Nanobody designs against the mannitol-specific phosphotransferase enzyme IIA component from Bacillota

Target sequence: MEVLTADNVMLGLPSEERFEAIKRVGKKLVENGYVEEQYIEGMIKREEDISTYIGNGVAIPHAVSEYVKYIKGSGIVIAQYPQGVDFGAGKAYLVIGIAGKGDEHMNILSKIAIVCSEIDNVKKLVSAKDPEEVINTIEREVL

Starting nanobody: QVQLQESGGGLVQPGGSLRLSCAASGTSIEFSHIGWYRQAPGKERELVASIALLGTLSYAESVEGRFTISRDNVKNTLYLQMNSLKPEDTAMYYCRDFDSGSWGQGTQVTVSS

Co-folded model of the target and the binder:
């Protein structure tokens, strides 16, 4: 099961409330076979605990460990919001839904940290006009 | 399995300083959302400070300017530097990994003249 494919990328989304954005990336994770529906509840609980906004215009909704049993395979979905989604601690222009098992979870987090710590990479992702631009930006930076 | 072990608590006079440590295993501090909570007698646990994946810091209003959260990725250890301590800072201090929900056992801080 591939971690990131073009089908996992949603571009040009209109702004919405942060829990709706979390549900949207959660539903895409379900549709693409990464998680069972119950995983979405875990993503909501995680955001209610402490926001998954991580800085530089990025949020990384994922579930608390109790819901890891609902992960069928590791992967991420990327939702691009050109006008942003208010996550409280900041506006997220990228909302990245994460499903990660074991070591793959930490590998995914490290890749996101490497790419998104550079604001120019975030700007490229927010301005991307096709899913391949998103994939290439992420994969090229993690060499 | 995530395990967290706090240390560095103790008895200190008002205006003094302490540095708390939280040694982690089973997770990477560098790539974790992690922070400090405290619980005074008869009160609920409250968030004191946290550090997010990209290094975004958050502090409770009551400690901002006096406490500094930091991490050492090589030692896989989270720190809380506590300066200008007040009697109301007296509490059990806990390290928490937000992704696993794991808590440490706590370290006692007592600020008393």
């Amino acid at each position: 099961m591939e971690v990131l494919t073009a089908d996992n990328v949603m571009l040009g989304l209109p702004s919405e409330e942060r829990f709706e954005a979390i549900k949207r990336v959660g539903k895409k994770l379900v549709e693409n076979g990464y998680v069972e529906e119950q995983y979405i509840e875990g993503m909501i609980k995680r955001e209610e605990d402490i926001s998954t906004y991580i800085g530089n215009g990025v949020a990384i909704p994922h579930a608390v460990s109790e819901y890891v049993k609902y992960i069928k395979g590791s992967g991420i979905v990327i939702a691009q919001y050109p006008q942003g989604v208010d996550f409280g601690a900041g506006k997220a222009y990228l909302v990245i839904g994460i499903a990660g098992k074991g070591d793959e979870h930490m590998n995914i987090l490290s890749k996101i940290a490497i790419v998104c710590s550079e604001i120019d990479n975030v700007k490229k992702l927010v301005s991307a006009k096709d899913p391949e631009e998103v994939i290439n930006t992420i994969e090229r930076e993690v060499l | 399995q995530v395990q967290l072990q706090e240390s560095g608590g103790g008895l200190v006079q008002p205006g003094g300083s302490l540095r708390l440590s939280c040694a982690a295993s089973g997770t990477s501090i560098e790539f974790s959302h992690i922070g400090w909570y405290r619980q005074a007698p008869g009160k609920e646990r409250e968030l004191v400070a946290s550090i997010a994946l990209l290094g975004t810091l958050s502090y409770a209003e009551s400690v901002e300017g006096r406490f500094t959260i930091s991490r050492d990725n090589v030692k896989n250890t989270l720190y809380l530097q506590m300066n200008s301590l007040k009697p109301e800072d007296t509490a059990m201090y806990y390290c928490r990994d937000f992704d696993s929900g794991s808590w440490g056992q706590g370290t006692q801080v007592t600020v008393s003249s």

The site on the target combines a hydrophobic patch (Ile50, Ile54 and a helix face running from Met106 to Ser117) with a polar area around Arg46, Asp49, His62 and Ser65. The nanobody meets the helix with CDR1 and CDR2, and the polar area mainly with CDR3. Residues are numbered sequentially along each chain, not by an antibody scheme. All structures and outcomes here are computed, and none has been checked by experiment.

Design 1. Binder Ser28 goes to Ile and His33 to Gln, both in CDR1. Ser28 only grazes target Met106, while His33 hydrogen-bonds to target Arg46 and rests against Ile50. The result is a poorer predicted binder than the start, with no reliable pose. Gln may fail to combine polarity and flat packing as the ring does, but either edit could be responsible.

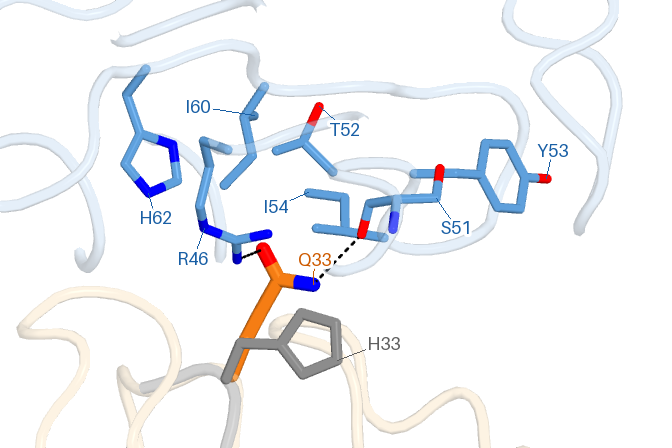
His33 to Gln near target Arg46, Ile54 and His62, with the old side chain gray, the new one orange and the target's residues blue. Only one of the repeated predictions is pictured each time, with dashes for its possible hydrogen bonds; the description keeps to bonds found in a majority of the models.

Design 2. The binder's Ser50 (CDR2) becomes His and its Phe98 (CDR3) becomes Tyr. Both old residues face target Ile50, the serine marginally and the phenylalanine closely. Together the edits are predicted to destabilize the complex, and the binding geometry is uncertain. Each adds bulk and polarity beside a nonpolar side chain, which may be the trouble.

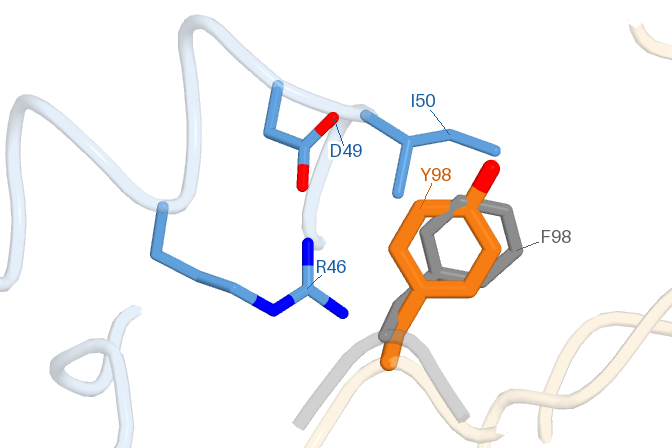
Phe98 to Tyr, with target Arg46, Asp49 and Ile50.

Design 3. The edit is Asp99 to Gly in CDR3. The aspartate forms a salt bridge with target Arg46 and a hydrogen bond with His62. Without it the nanobody is a poorer predicted binder and cannot be placed with confidence. Glycine has no side chain to make either interaction, and it probably loosens the loop as well.

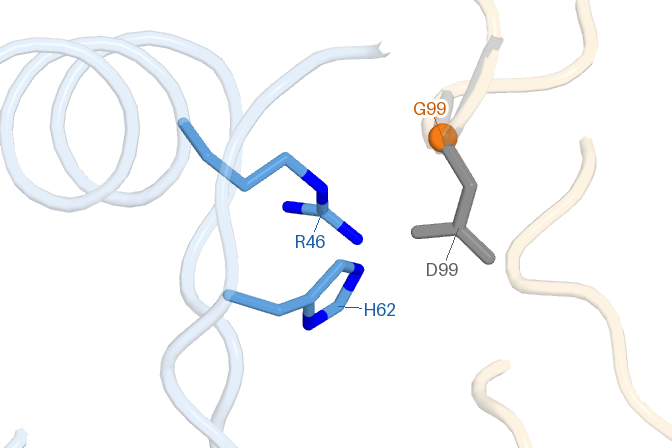
Asp99 to Gly, overlaid on the earlier design's pose, beside target Arg46 and His62.

Design 4. Binder Phe98, which lies against target Ile50, changes to Leu. This is predicted to destabilize the complex, and no dependable pose emerges. Leucine is also hydrophobic, so the position seems to need more than a nonpolar surface, perhaps the reach or flat face of the ring.

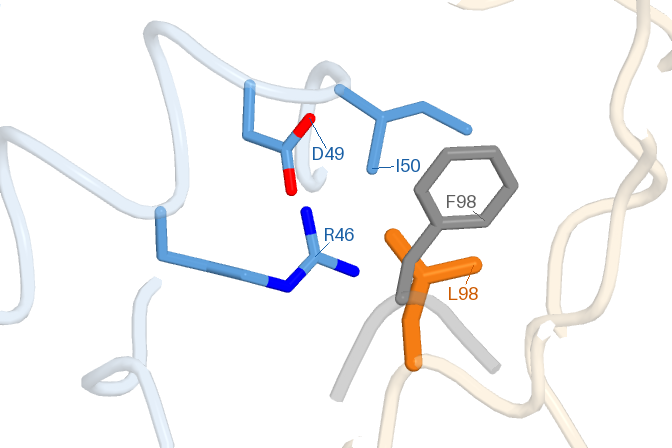
Phe98 to Leu, with target Arg46, Asp49 and Ile50.

Design 5. Binder His33 goes to Lys, replacing the ring that touches target Arg46 and Ile50. The design is a poorer predicted binder, and its placement is unresolved. A likely reason is that lysine brings a positive charge toward the arginine and cannot accept a hydrogen bond from it, as neutral histidine can.

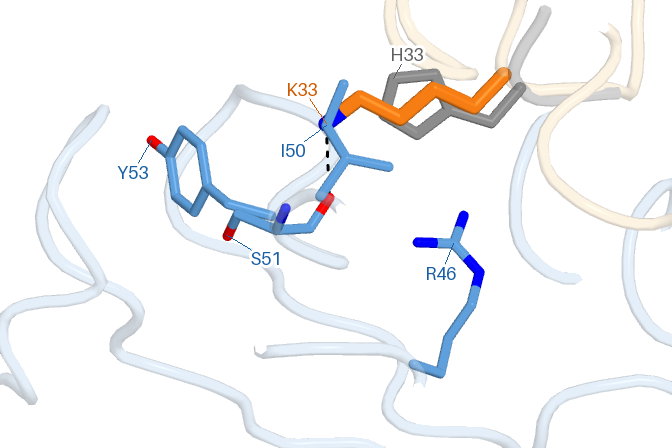
His33 to Lys among target Arg46, Ile50, Ser51 and Tyr53.

Design 6. In CDR2, Leu53 becomes Asp. The leucine sits against target Ile54 and Ala113. The edit is predicted to destabilize the complex and leaves no trustworthy pose. Burying a carboxylate in this hydrophobic patch would strip it of water and give little in return.

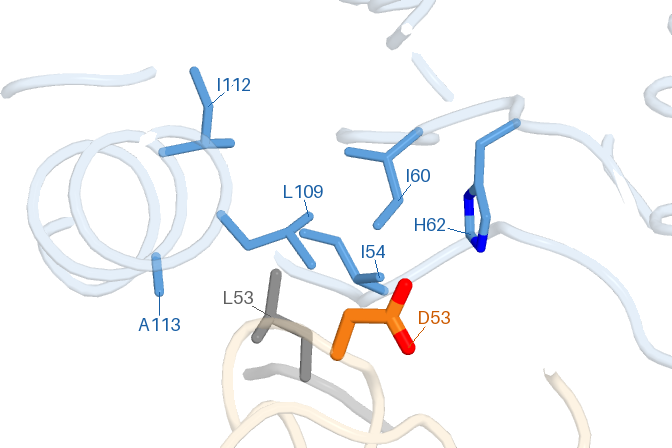
Leu53 to Asp, surrounded by target Ile54, Leu109, Ile112 and Ala113.

Design 7. The edit is Phe31 to Pro in CDR1, where the ring covers target Met106, Ser110 and Ala113. A poorer predicted binder results, without a settled position on the target. Proline is probably too short to cover that stretch of helix, and its constrained backbone may reshape the loop.

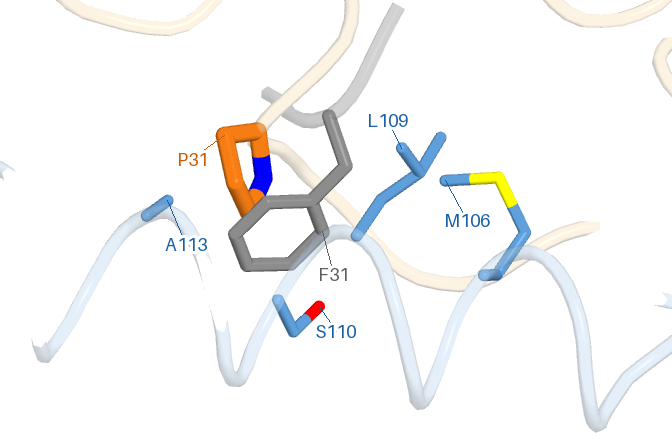
Phe31 to Pro, facing target Met106, Leu109, Ser110 and Ala113.

Design 8. The same binder residue, Phe31, goes to His, putting a different ring by target Met106, Ser110 and Ala113. The change is predicted to destabilize the complex, and the pose is again doubtful. Histidine is aromatic but polar, which suggests that a ring alone does not satisfy this mostly nonpolar surface.

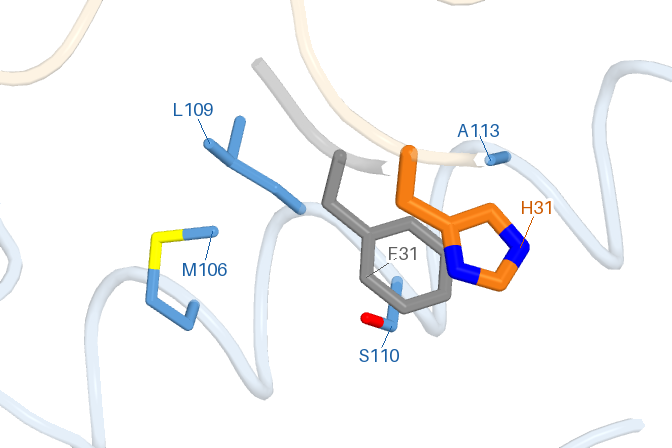
Phe31 to His, facing target Met106, Leu109, Ser110 and Ala113.

Design 9. Gly101 in CDR3, which has no steady contact with the target, becomes Glu. This is a better predicted binder than the start and becomes the best design so far. Glu101 hydrogen-bonds to both the backbone and the side chain of target Ser65, which plausibly anchors the loop, although binder Ser100 gives up its own bond to that serine. Elsewhere, binder Leu53 reaches target Leu109, binder Leu54 and Thr56 gain hydrogen bonds to the backbone of target Ile54 and Gly55 respectively, and binder Phe31 loses touch with Met106.

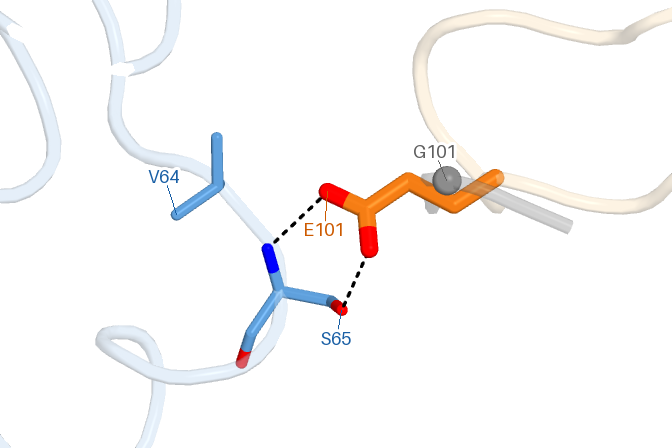
Gly101 to Glu beside target Val64 and Ser65.

Design 10. With Glu101 in place, binder Thr56 in CDR2 goes to Phe. The threonine hydrogen-bonds to the backbone of target Ile54 and Gly55. The edit is predicted to stabilize the complex greatly and is carried forward. Phe56 lies across target Tyr53, Ile54, Gly55 and Ala89, and binder Leu53 and Asp99 add packing with target Ile112 and His62 respectively. The newly buried surface seems to outweigh the costs: the threonine's hydrogen bonds and the backbone bond from binder Leu54 are gone, and Glu101 now sits near the like-charged target Asp49.

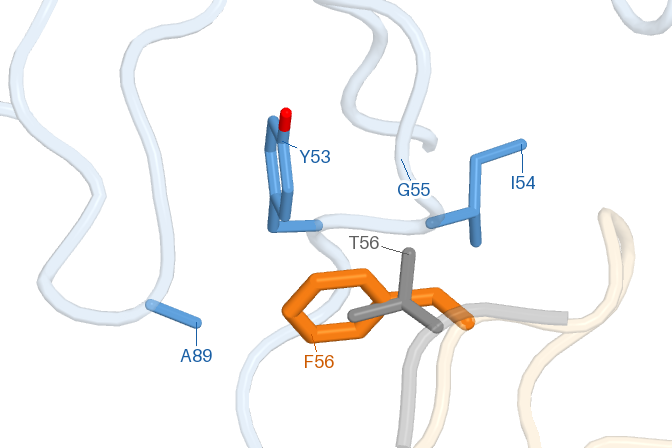
Thr56 to Phe, with target Tyr53, Ile54, Gly55 and Ala89.

Design 11. Binder His33 becomes Tyr and Ser100 becomes Arg. His33 still engages target Arg46 and Ile50, whereas Ser100 just brushes Ser65. Against design 10, this is a much poorer predicted binder, with no clear pose. Tyrosine may be too large for the histidine's place, or arginine may disturb the neighboring acidic residues of CDR3; the two effects cannot be separated.

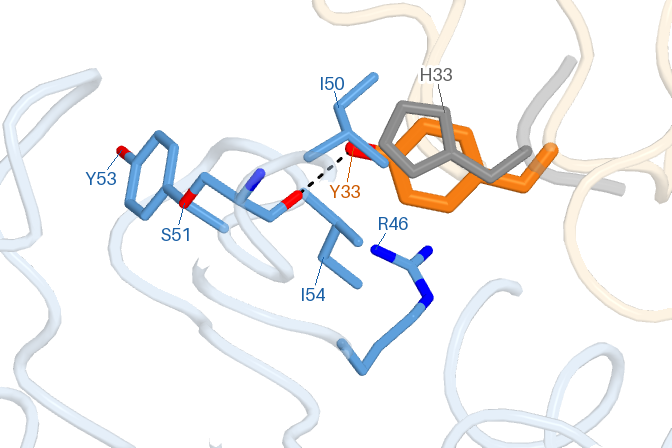
His33 to Tyr near target Arg46, Ile50, Tyr53 and Ile54.

Design 12. The edit is Leu54 to Ile in the binder's CDR2. The leucine nestles among target Ile54, Asn56, Ala113, Cys116 and Ser117. The swap is predicted to destabilize the complex severely, and no reliable pose is found. The two residues are equal in size and similar in hydrophobicity, so shape is the likely cause: isoleucine branches next to the backbone, where it could crowd the pocket or strain the loop.

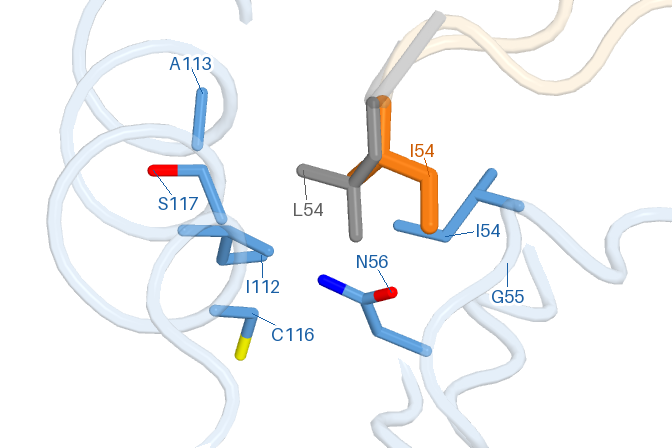
Leu54 to Ile, overlaid on the earlier design's pose, among target Ile54, Asn56, Ala113, Cys116 and Ser117.

Design 13. Binder Asp99 goes to Lys. The aspartate pairs with target Arg46 and both hydrogen-bonds to and leans on His62. The outcome is a far poorer predicted binder whose orientation is uncertain. Reversing the charge would turn attraction to Arg46 into repulsion. Together with design 3, this points to the carboxylate as the useful feature.

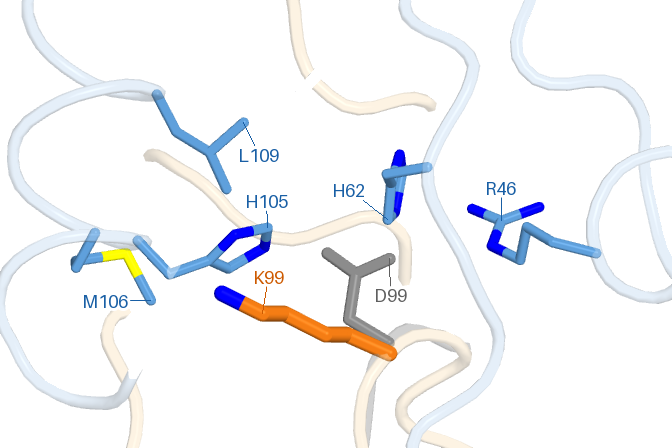
Asp99 to Lys, overlaid on the earlier design's pose, near target Arg46, His62 and Met106.

Design 14. Binder Phe31 becomes Leu and binder Gly55 becomes Asn. In design 10, Phe31 touches target Met106, Ser110 and Ala113, and this CDR2 glycine has no lasting contact. The pair is predicted to stabilize the complex, making this the best design so far. Leu31 keeps Met106 and Ser110 and trades Ala113 for Leu109, while Asn55 stays clear of the target. Unlike proline or histidine, leucine offers both reach and a nonpolar surface, which may suit the helix. Asn55 could also act through loop shape, so neither edit can take sole credit.

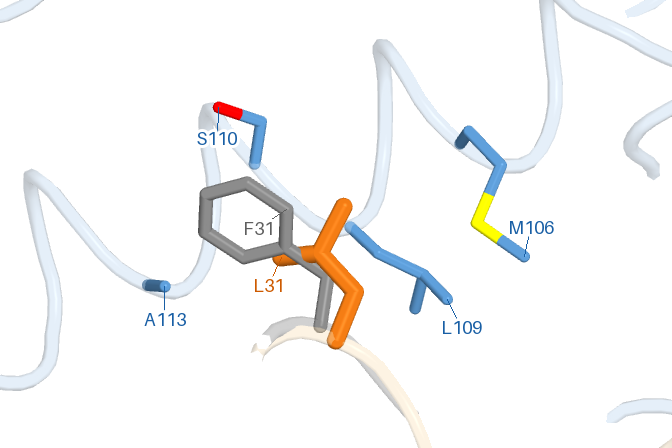
Phe31 to Leu, facing target Met106, Leu109, Ser110 and Ala113.

Design 15. In CDR3, Ser100 goes to Gly and Glu101 to Lys. Ser100 has only slight contact with target Ser65, while Glu101 hydrogen-bonds to it, rests on Val64 and lies near Asp49. Compared with design 14, this is a poorer predicted binder. Gly100 still skims Ser65. Lys101 keeps Val64, ends the like-charge pairing and forms a salt bridge with target Glu66, but loses the bond to Ser65. That loss or a more flexible loop may be to blame, though the contacts do not settle it.

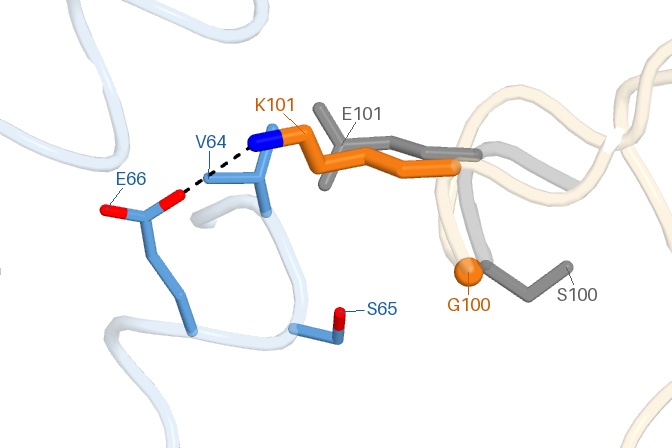
Glu101 to Lys and Ser100 to Gly, beside target Val64, Ser65 and Glu66.

The best design overall is design 14, which carries Phe31 to Leu, Gly55 to Asn, Thr56 to Phe and Gly101 to Glu. It is a much better predicted binder than the start, and its interface is modelled with confidence.

Final nanobody: QVQLQESGGGLVQPGGSLRLSCAASGTSIELSHIGWYRQAPGKERELVASIALLNFLSYAESVEGRFTISRDNVKNTLYLQMNSLKPEDTAMYYCRDFDSESWGQGTQVTVSS

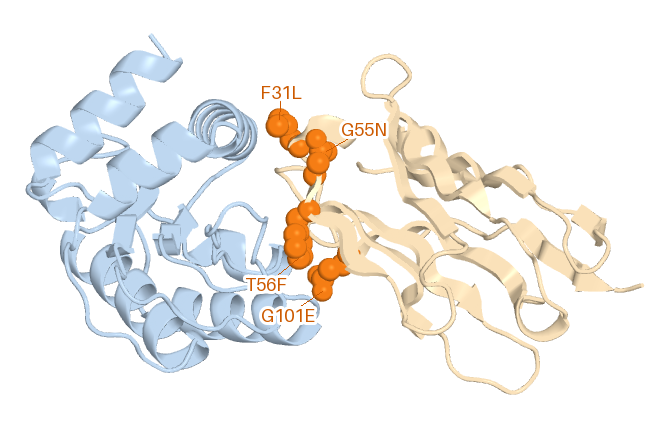
The whole final complex, with the target pale blue, the binder pale orange and the side chains that differ from the start as orange spheres.

For this target, the predictions favor a hydrophobic CDR2 over target Ile54 and the nearby helix, with leucines at binder positions 53 and 54 and a phenylalanine at 56 that extends to target Tyr53 and Ala89. Binder position 31 suits a sizeable nonpolar side chain, Leu or Phe, against target Met106 and Ser110. Around target Ile50, the predictions favor keeping binder His33 and Phe98. In the polar area they favor binder Asp99 for target Arg46 and His62, and Glu101 for Ser65. Binder Arg96 pairs with target Asp49, though it is never varied.

The predictions disfavor a positive charge facing target Arg46, loss of the acid at binder position 99, an acid at 53, and proline or histidine at 31. They also argue against treating hydrophobic residues as interchangeable, since both Ile at binder position 54 and Leu at 98 give poorer predicted binders.